The starting design was a minibinder of 68 residues, and it had no settled place on its target: the prediction could not position it with any confidence. That target was a putative acetyltransferase from bacteria. All structures and outcomes described here were computed, and none was measured in an experiment.

Target sequence: MHYREACLNDLPVLLALEQYIIETERPLDPLLKSEGARYYDLEALITHTDSVVMVAEENDEIIATGYAKICQSEPWYAHDYHTYLGFMYVAEQYRGQGLNQDMMTILKDWSQNKGIHHLYLEVYTDKAHAIRAYEKAGFTPHVLEMRLNLDD

Starting binder sequence: MTKEEIKQKAKEILGADDLDLESMTLILYPPFIRDGKRKHVVYAEYKYLGKTEEDSIIFIVDDDDNNN

A model of the two together, with the target as the first chain:
Amino acid sequence: MHYREACLNDLPVLLALEQYIIETERPLDPLLKSEGARYYDLEALITHTDSVVMVAEENDEIIATGYAKICQSEPWYAHDYHTYLGFMYVAEQYRGQGLNQDMMTILKDWSQNKGIHHLYLEVYTDKAHAIRAYEKAGFTPHVLEMRLNLDD
Amino acid sequence: MTKEEIKQKAKEILGADDLDLESMTLILYPPFIRDGKRKHVVYAEYKYLGKTEEDSIIFIVDDDDNNN
């Protein structure tokens, strides 16, 4: 098992993974477009110096992913910048082997090396297993986003 | 859906008569449910006949759980 930074040659496979993630999450999110939904600007995340996409590779197959991106924080927070984590994925046959925790450690270290000590992520409320994994890694709930569709 | 049917689907989406179906490689991701049907995300690498430049396409196919 090998962890490395993604490069542009990985982009087609990562776009396929993104589509797969979107389709597995669609039952959790009625707001997603039926066609053409995209979560990430993966090319920018790979190429920009304020971001990184990390992959875990086994037998020439990408089996886990995660990105970190430095963002400007809201002006009322004491920290001017934070790191946002996304694209956290582990292939089903490799789950339960600590790859998510390894990836989070790698991304935390990347953020610390950039001098950014505040990390944020978003997770669907229905993903109880993912929430527990993030809490084990040191995350705590911060803000709950609520929505209402008046046509319901 | 057979491997050959999936490759034919890629050809239809690309609108190309000169696609090299023999050399095309496919990755099927695990199934998911949408609109009551089991489906797969497919990643295909392809090239055109007589060309060496490779390209890729992503599309969705129905799972072959006996074509419901």
């Amino acid at each position: 098992m090998h962890y490395r930074e993604a490069c542009l040659n990985d982009l087609p496979v990562l776009l396929a993974l993104e589509q797969y993630i979107i389709e597995t999450e669609r039952p959790l999110d009625p707001l997603l477009k039926s066609e053409g939904a995209r979560y990430y600007d993966l090319e920018a995340l790979i190429t920009h110096t304020d971001s990184v996409v990390m992959v875990a590779e086994e037998n020439d197959e990408i089996i886990a992913t995660g990105y970190a991106k430095i963002c400007q924080s809201e002006p009322w927070y004491a920290h001017d910048y934070h790191t946002y984590l996304g694209f956290m994925y582990v292939a089903e046959q490799y789950r339960g082997q600590g790859l998510n925790q390894d990836m989070m450690t790698i991304l935390k270290d990347w953020s610390q090396n950039k001098g950014i000590h505040h990390l944020y992520l978003e997770v669907y409320t229905d993903k109880a297993h993912a929430i527990r994994a993030y809490e084990k890694a040191g995350f705590t709930p911060h803000v709950l986003e609520m929505r209402l569709n008046l046509d319901d | 859906m057979t491997k050959e049917e999936i490759k034919q689907k890629a050809k239809e989406i690309l609108g190309a008569d000169d696609l090299d179906l023999e050399s095309m490689t496919l990755i099927l991701y695990p199934p998911f449910i949408r609109d009551g049907k089991r489906k797969h995300v497919v990643y295909a690498e392809y090239k055109y006949l007589g060309k060496t430049e490779e390209d890729s396409i992503i599309f969705i196919v129905d799972d072959d759980d006996n074509n419901n």

Each candidate was made by editing the template, meaning the best binder found up to that point, and was then compared with it. The starting design served as the first template.

The first candidate changed isoleucine 58 to proline, in the binder's fourth strand, and was predicted to bind worse. Neither version had a reliable pose, so the result could not be traced to a contact. Proline lacks the backbone NH that strands use to pair with their neighbours, and it may have disturbed the sheet.

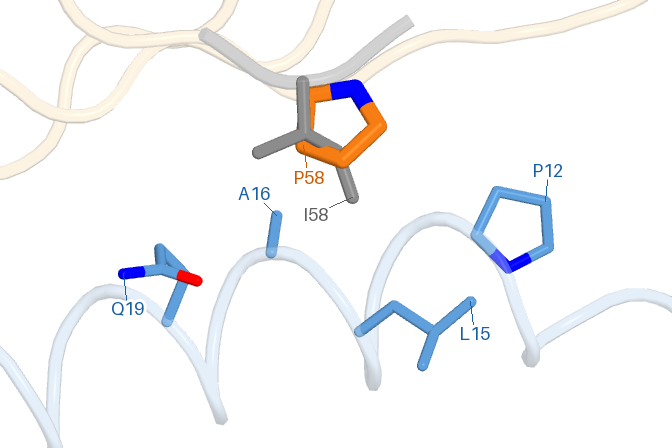
Isoleucine 58 to proline near target Pro12, Leu15, Ala16 and Gln19, with the old side chain in gray, the new one in orange and the target's residues in blue. Only one of the repeated predictions is pictured each time, with dashes for its possible hydrogen bonds; the text counts only contacts that most of the models share.

Changing arginine 34 to leucine, in the second strand, made the modelled interaction weaker. A long, positively charged side chain had given way to a shorter, oily one that could form no salt bridge. The binder's position remained uncertain, so it was unclear whether that mattered.

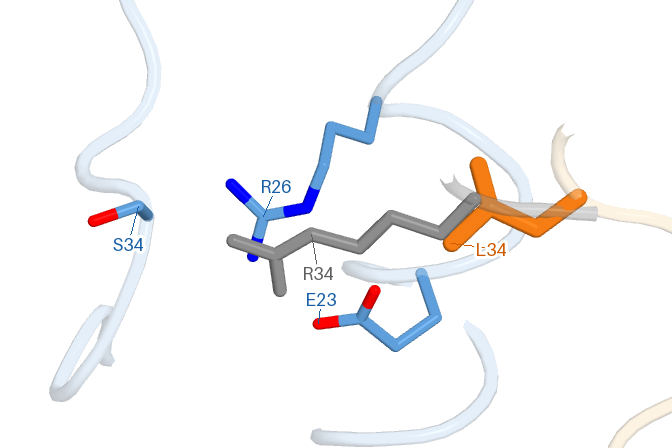
Arginine 34 to leucine, with target Glu23, Arg26 and Ser34.

The next candidate took phenylalanine 32 to arginine, also in the second strand, and predicted binding was worse. This traded a flat hydrophobic ring for a flexible charged group. Again there was no trustworthy interface from which to read a cause.

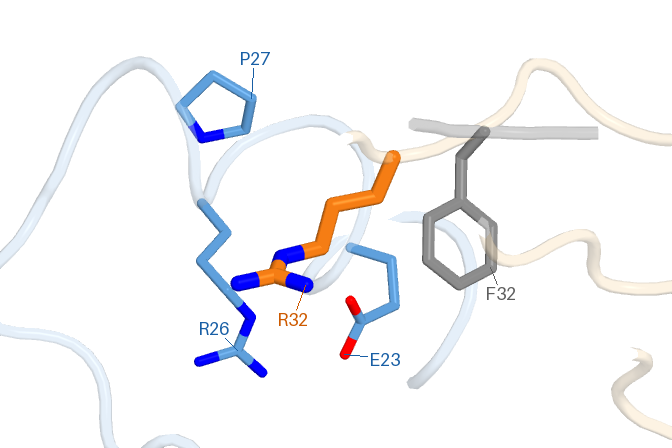
Phenylalanine 32 to arginine, with target Glu23, Arg26 and Pro27.

With valine 41 to threonine, in the third strand, the modelled interaction got weaker. The two residues have nearly the same shape, but threonine carries a hydroxyl in place of a methyl group. The added polarity may have been unwelcome, although no dependable pose supported that reading.

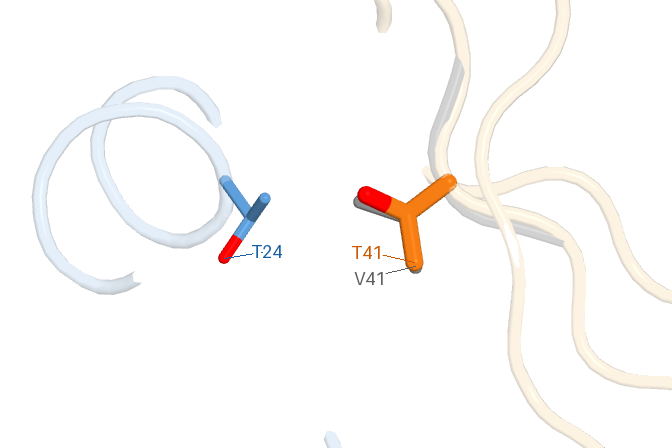
Valine 41 to threonine near target Thr24, with the old binder laid onto the new pose.

One candidate combined phenylalanine 32 to methionine, arginine 34 to histidine and, in the fourth strand, serine 56 to asparagine. It was predicted to bind worse. It lost an aromatic ring and a dependable positive charge together, but with simultaneous edits and no firm placement, none could be singled out.

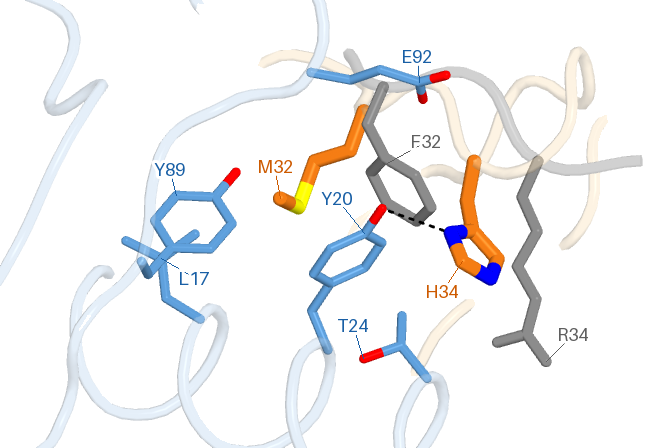
Arginine 34 to histidine and phenylalanine 32 to methionine, with target Leu17, Tyr20, Thr24, Tyr89 and Glu92, and the old binder laid onto the new pose.

Arginine 34 to histidine was then tried alone, and the modelled interaction weakened. Histidine is shorter than arginine and mostly uncharged at neutral pH. Together with the leucine result, this suggested that arginine's reach or charge was useful, though the pose was still unresolved.

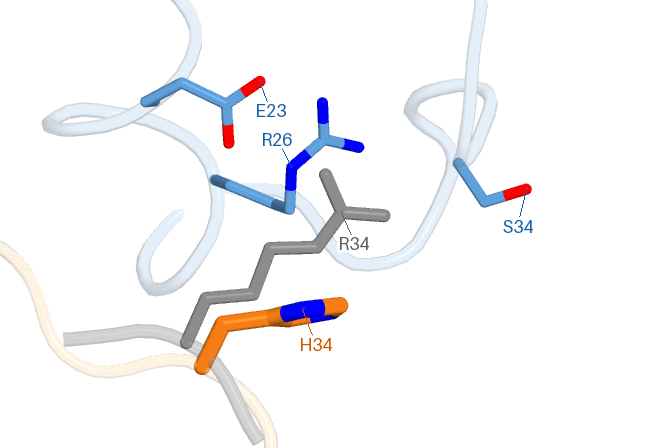
Arginine 34 to histidine, with target Glu23, Arg26 and Ser34.

The edit of valine 41 to glutamate gave a candidate predicted to bind worse. Its placement was also uncertain. Both a neutral polar side chain and a charged one had now fared less well than valine, which hinted at a preference for a hydrophobic residue here. The starting design remained the template.

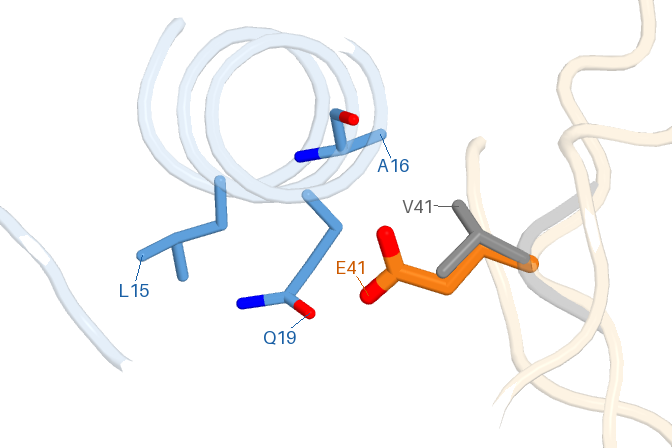
Valine 41 to glutamate near target Leu15, Ala16 and Gln19, with the old binder laid onto the new pose.

Changing tyrosine 29 to serine, in the loop between the first and second strands, made the modelled interaction far stronger. The binder now took up a confident pose, with its Ser29 resting against Tyr20 on a target helix. A plausible inference was that the bulky tyrosine had kept the loop from approaching that helix, whereas serine left room. Removing an obstacle can matter more than adding a contact. This candidate became the template.

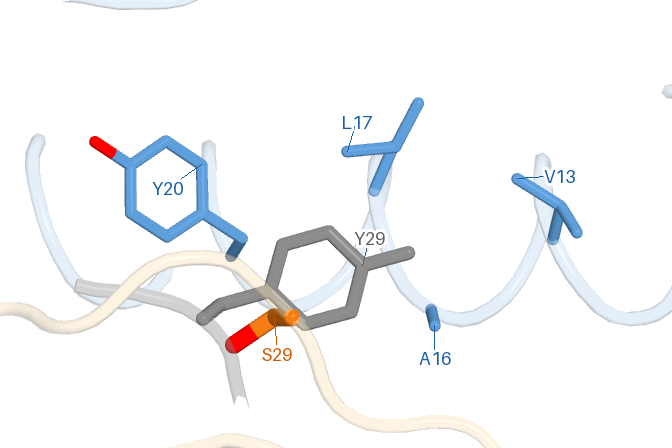
Tyrosine 29 to serine, with target Val13, Ala16, Leu17 and Tyr20.

On this template, serine 56 to isoleucine was predicted to bind worse. Neither side chain kept a steady contact with the target from this spot in the fourth strand, so the contacts did not explain the decline. The edit added hydrophobic surface without finding it a partner, and Ser56 was retained.

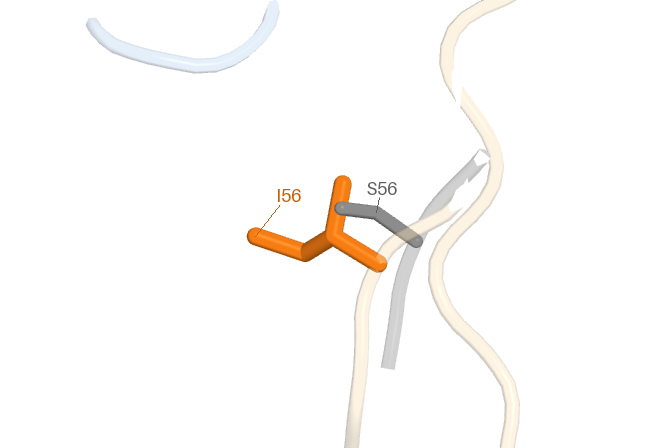
Serine 56 to isoleucine, with no target residue close enough to be drawn.

The following candidate joined tyrosine 43 to alanine in the third strand, glutamate 53 to lysine in a loop, and serine 56 to isoleucine. It was predicted to bind better. The binder's Tyr43 had lain against target Pro12 and Leu15, and the smaller Ala43 kept only Pro12. Meanwhile the binder's Ile56 now nestled against target Leu11, Pro12 and Leu15, a nonpolar patch well suited to it. Position 53 had no lasting contact before or after, and the binder's Pro30 lost touch with target Leu17.

Since isoleucine at 56 had been unfavourable alone, its effect depended on the accompanying edits. Trimming Tyr43 may have cleared its way to the patch, but the charge reversal at 53 could also have contributed. All three edits passed into the template.

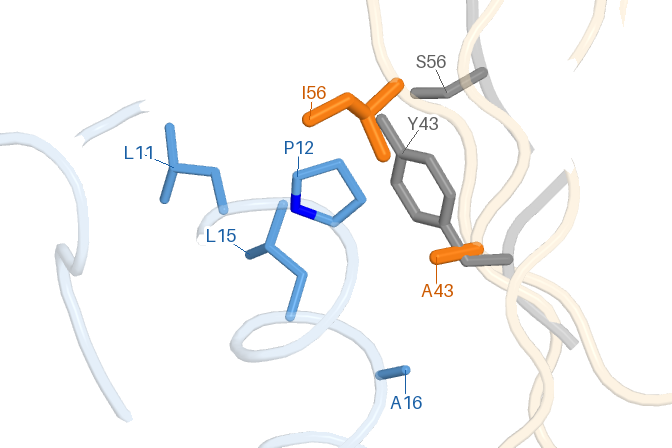
Tyrosine 43 to alanine and serine 56 to isoleucine, with target Leu11, Pro12, Leu15 and Ala16.

Serine 29 to leucine, proline 30 to threonine and alanine 43 to serine came together in a candidate whose modelled interaction was far weaker. In the loop, the binder's Leu29 reached target Ala16 and Leu17 as well as Tyr20, but Thr30 only grazed the Tyr20 ring that proline had leaned on. The binder's Ser43 made a hydrogen bond to the backbone of target Pro12, while its Arg34 lost one to the backbone of target Ser34.

New contacts therefore did not guarantee a better design. Renewed bulk at 29, or the loss of proline's rigidity, might have shifted the binder, though the edits could not be separated. None was kept.

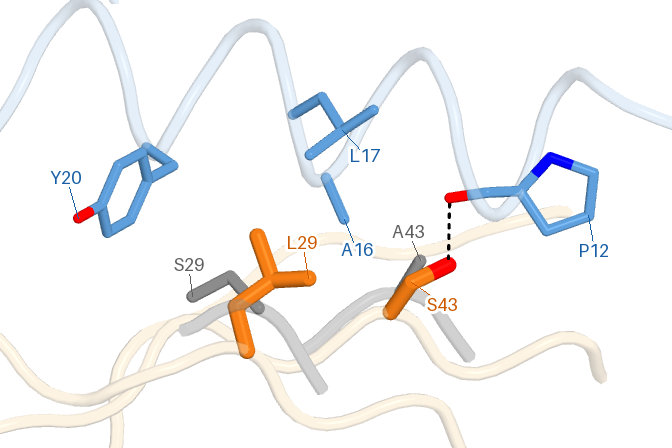
Serine 29 to leucine and alanine 43 to serine, with target Pro12, Ala16, Leu17 and Tyr20.

Editing isoleucine 27 to tyrosine, in the first strand, strengthened the modelled interaction. The isoleucine had touched target Pro12 and Val13, whereas the tyrosine lay over Val13 and Ala16, further along the helix. Alanine's small side chain leaves a low spot on a helix surface, and the broad ring probably covered this nonpolar area more fully. Tyr27 was carried forward in the template.

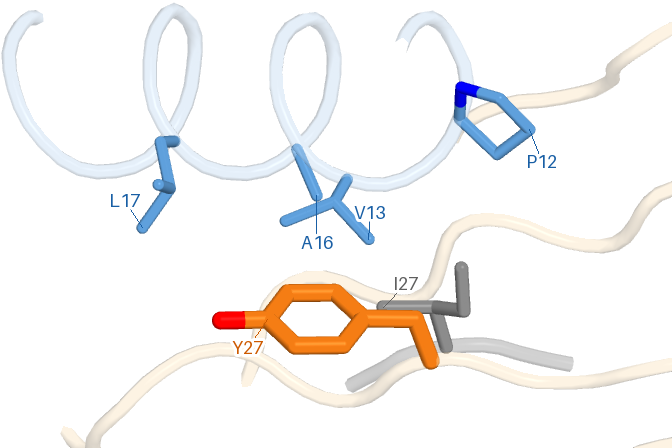
Isoleucine 27 to tyrosine, with target Pro12, Val13, Ala16 and Leu17.

Next came arginine 34 to glutamate, which was predicted to bind worse. The binder's arginine had formed a salt bridge with target Glu23 and a hydrogen bond to the backbone of target Ser34. It had also lain against target Arg26, despite their shared positive charge. Glutamate lost these contacts and put a negative charge near Glu23, so an attraction had probably become a repulsion. Leucine and histidine would likewise have been poor partners for Glu23, consistent with their earlier results. Arg34 stayed.

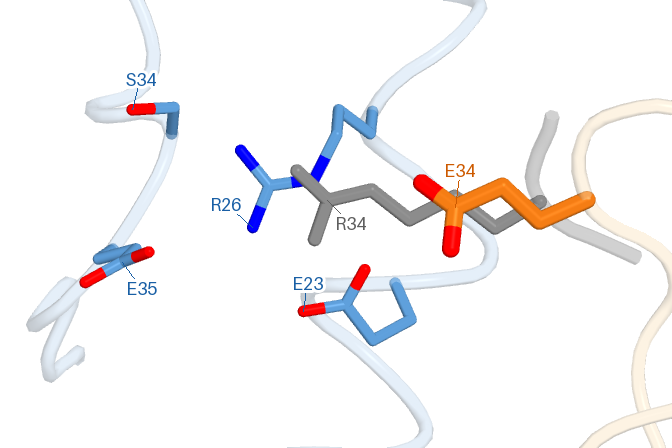
Arginine 34 to glutamate, with target Glu23, Arg26, Ser34 and Glu35.

When phenylalanine 32 to tyrosine, isoleucine 56 to leucine and isoleucine 58 to proline were combined, predicted binding became far worse. The binder no longer held a reliable pose. In the template, Phe32 had met target Tyr20 and Glu23, Ile56 had covered target Leu11, Pro12 and Leu15, and Ile58 had touched target Leu15 and Gln19. Proline in a strand was the likeliest culprit, having also been unfavourable in the starting design, but the two milder edits could not be cleared. The template was unchanged.

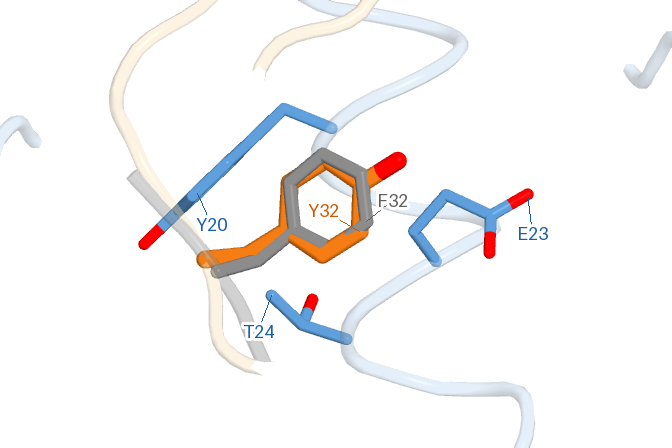
Phenylalanine 32 to tyrosine, with target Tyr20, Glu23 and Thr24.

Isoleucine 58 to leucine left the modelled interaction about as strong as before. The leucine still touched target Leu15 but no longer Gln19. Elsewhere, the binder's Val41 lost target Tyr20 and its Ile60 lost target Glu23. These losses carried no evident cost, which suggested that a hydrophobic side chain against Leu15 mattered more than its exact branching. The template kept Ile58.

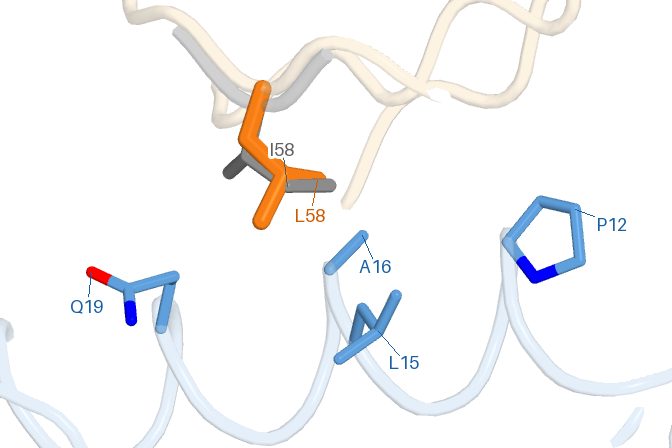
Isoleucine 58 to leucine, with target Pro12, Leu15, Ala16 and Gln19.

A candidate bearing proline 30 to arginine, arginine 34 to glutamate and, in the third strand, glutamate 45 to lysine was predicted to bind far worse. The binder's Arg30 gave up target Tyr20 and instead touched and hydrogen-bonded to target Gln93. Its Glu34 again faced the like charge of target Glu23, while Lys45 met target Pro12 just as glutamate had. The decline was larger than with the edit at 34 alone, so the other edits probably added to it, perhaps through the loss of Pro30. These edits were discarded.

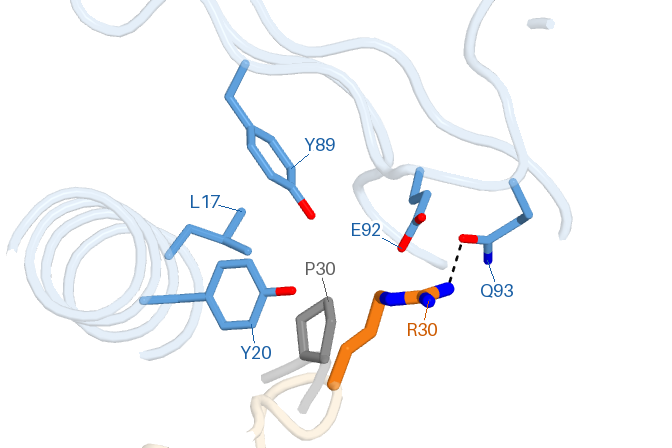
Proline 30 to arginine, with target Leu17, Tyr20, Tyr89, Glu92 and Gln93.

With tyrosine 27 to leucine, proline 30 to leucine and valine 41 to alanine, the modelled interaction got far weaker. The binder could no longer be placed with confidence. In the template, Tyr27 had covered target Val13 and Ala16, Pro30 had rested on target Tyr20, and Val41 had sat against target Ala16, Gln19 and Tyr20. All the replacements were hydrophobic, so nonpolar character alone seemed insufficient without the appropriate size and shape. No single edit could be blamed.

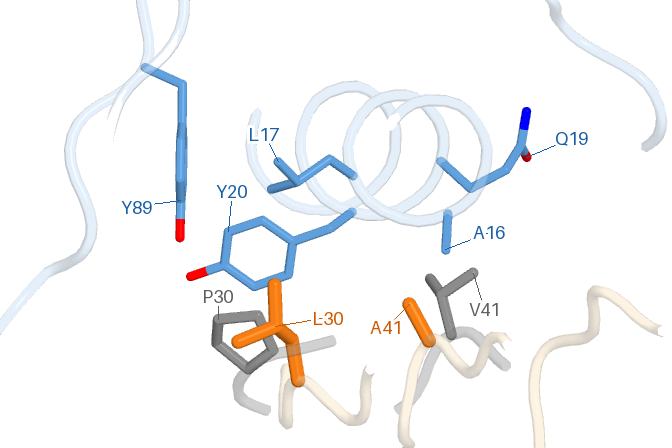
Valine 41 to alanine and proline 30 to leucine, with target Ala16, Leu17, Gln19, Tyr20 and Tyr89.

The best design overall was the template carrying tyrosine 29 to serine, tyrosine 43 to alanine, glutamate 53 to lysine, serine 56 to isoleucine and isoleucine 27 to tyrosine. It was predicted to bind far better than the starting design, and its modelled interface was confident.

Final binder sequence: MTKEEIKQKAKEILGADDLDLESMTLYLSPPFIRDGKRKHVVAAEYKYLGKTKEDIIIFIVDDDDNNN

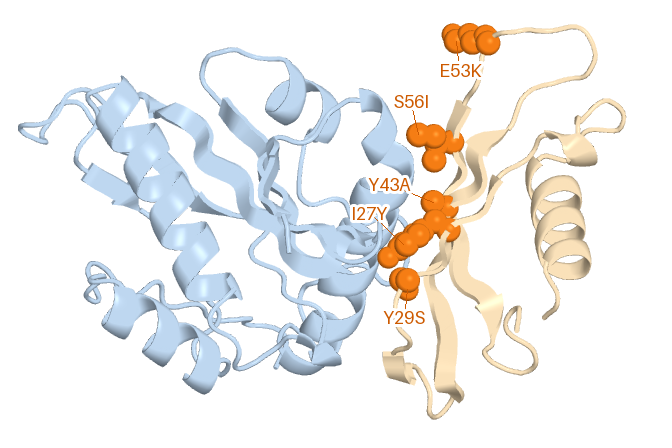
The whole final complex, with the target in pale blue, the binder in pale orange and the side chains that differ from the start as orange spheres.

Taken together, the predictions favoured a binder that laid a largely nonpolar sheet along the target's helical surface from Leu11 to Arg26. At one end, they favoured the binder's Ile56 against target Leu11, Pro12 and Leu15, in combination with a small Ala43 and with Lys53, whose own contribution was unknown. An aromatic Tyr27 on the binder suited target Val13 and Ala16, and either isoleucine or leucine at 58 served against target Leu15.

Around target Tyr20, the favoured arrangement was a small Ser29 alongside the binder's Pro30, Phe32 and Val41, although Pro30 was only ever replaced together with other residues. At the far end, the predictions favoured a long, positive Arg34 on the binder, pairing with target Glu23 and reaching the backbone of target Ser34. They argued against a bulky residue at binder position 29, a polar one at 41, an acidic or uncharged one at 34, arginine at 32, and proline in the strand at 58.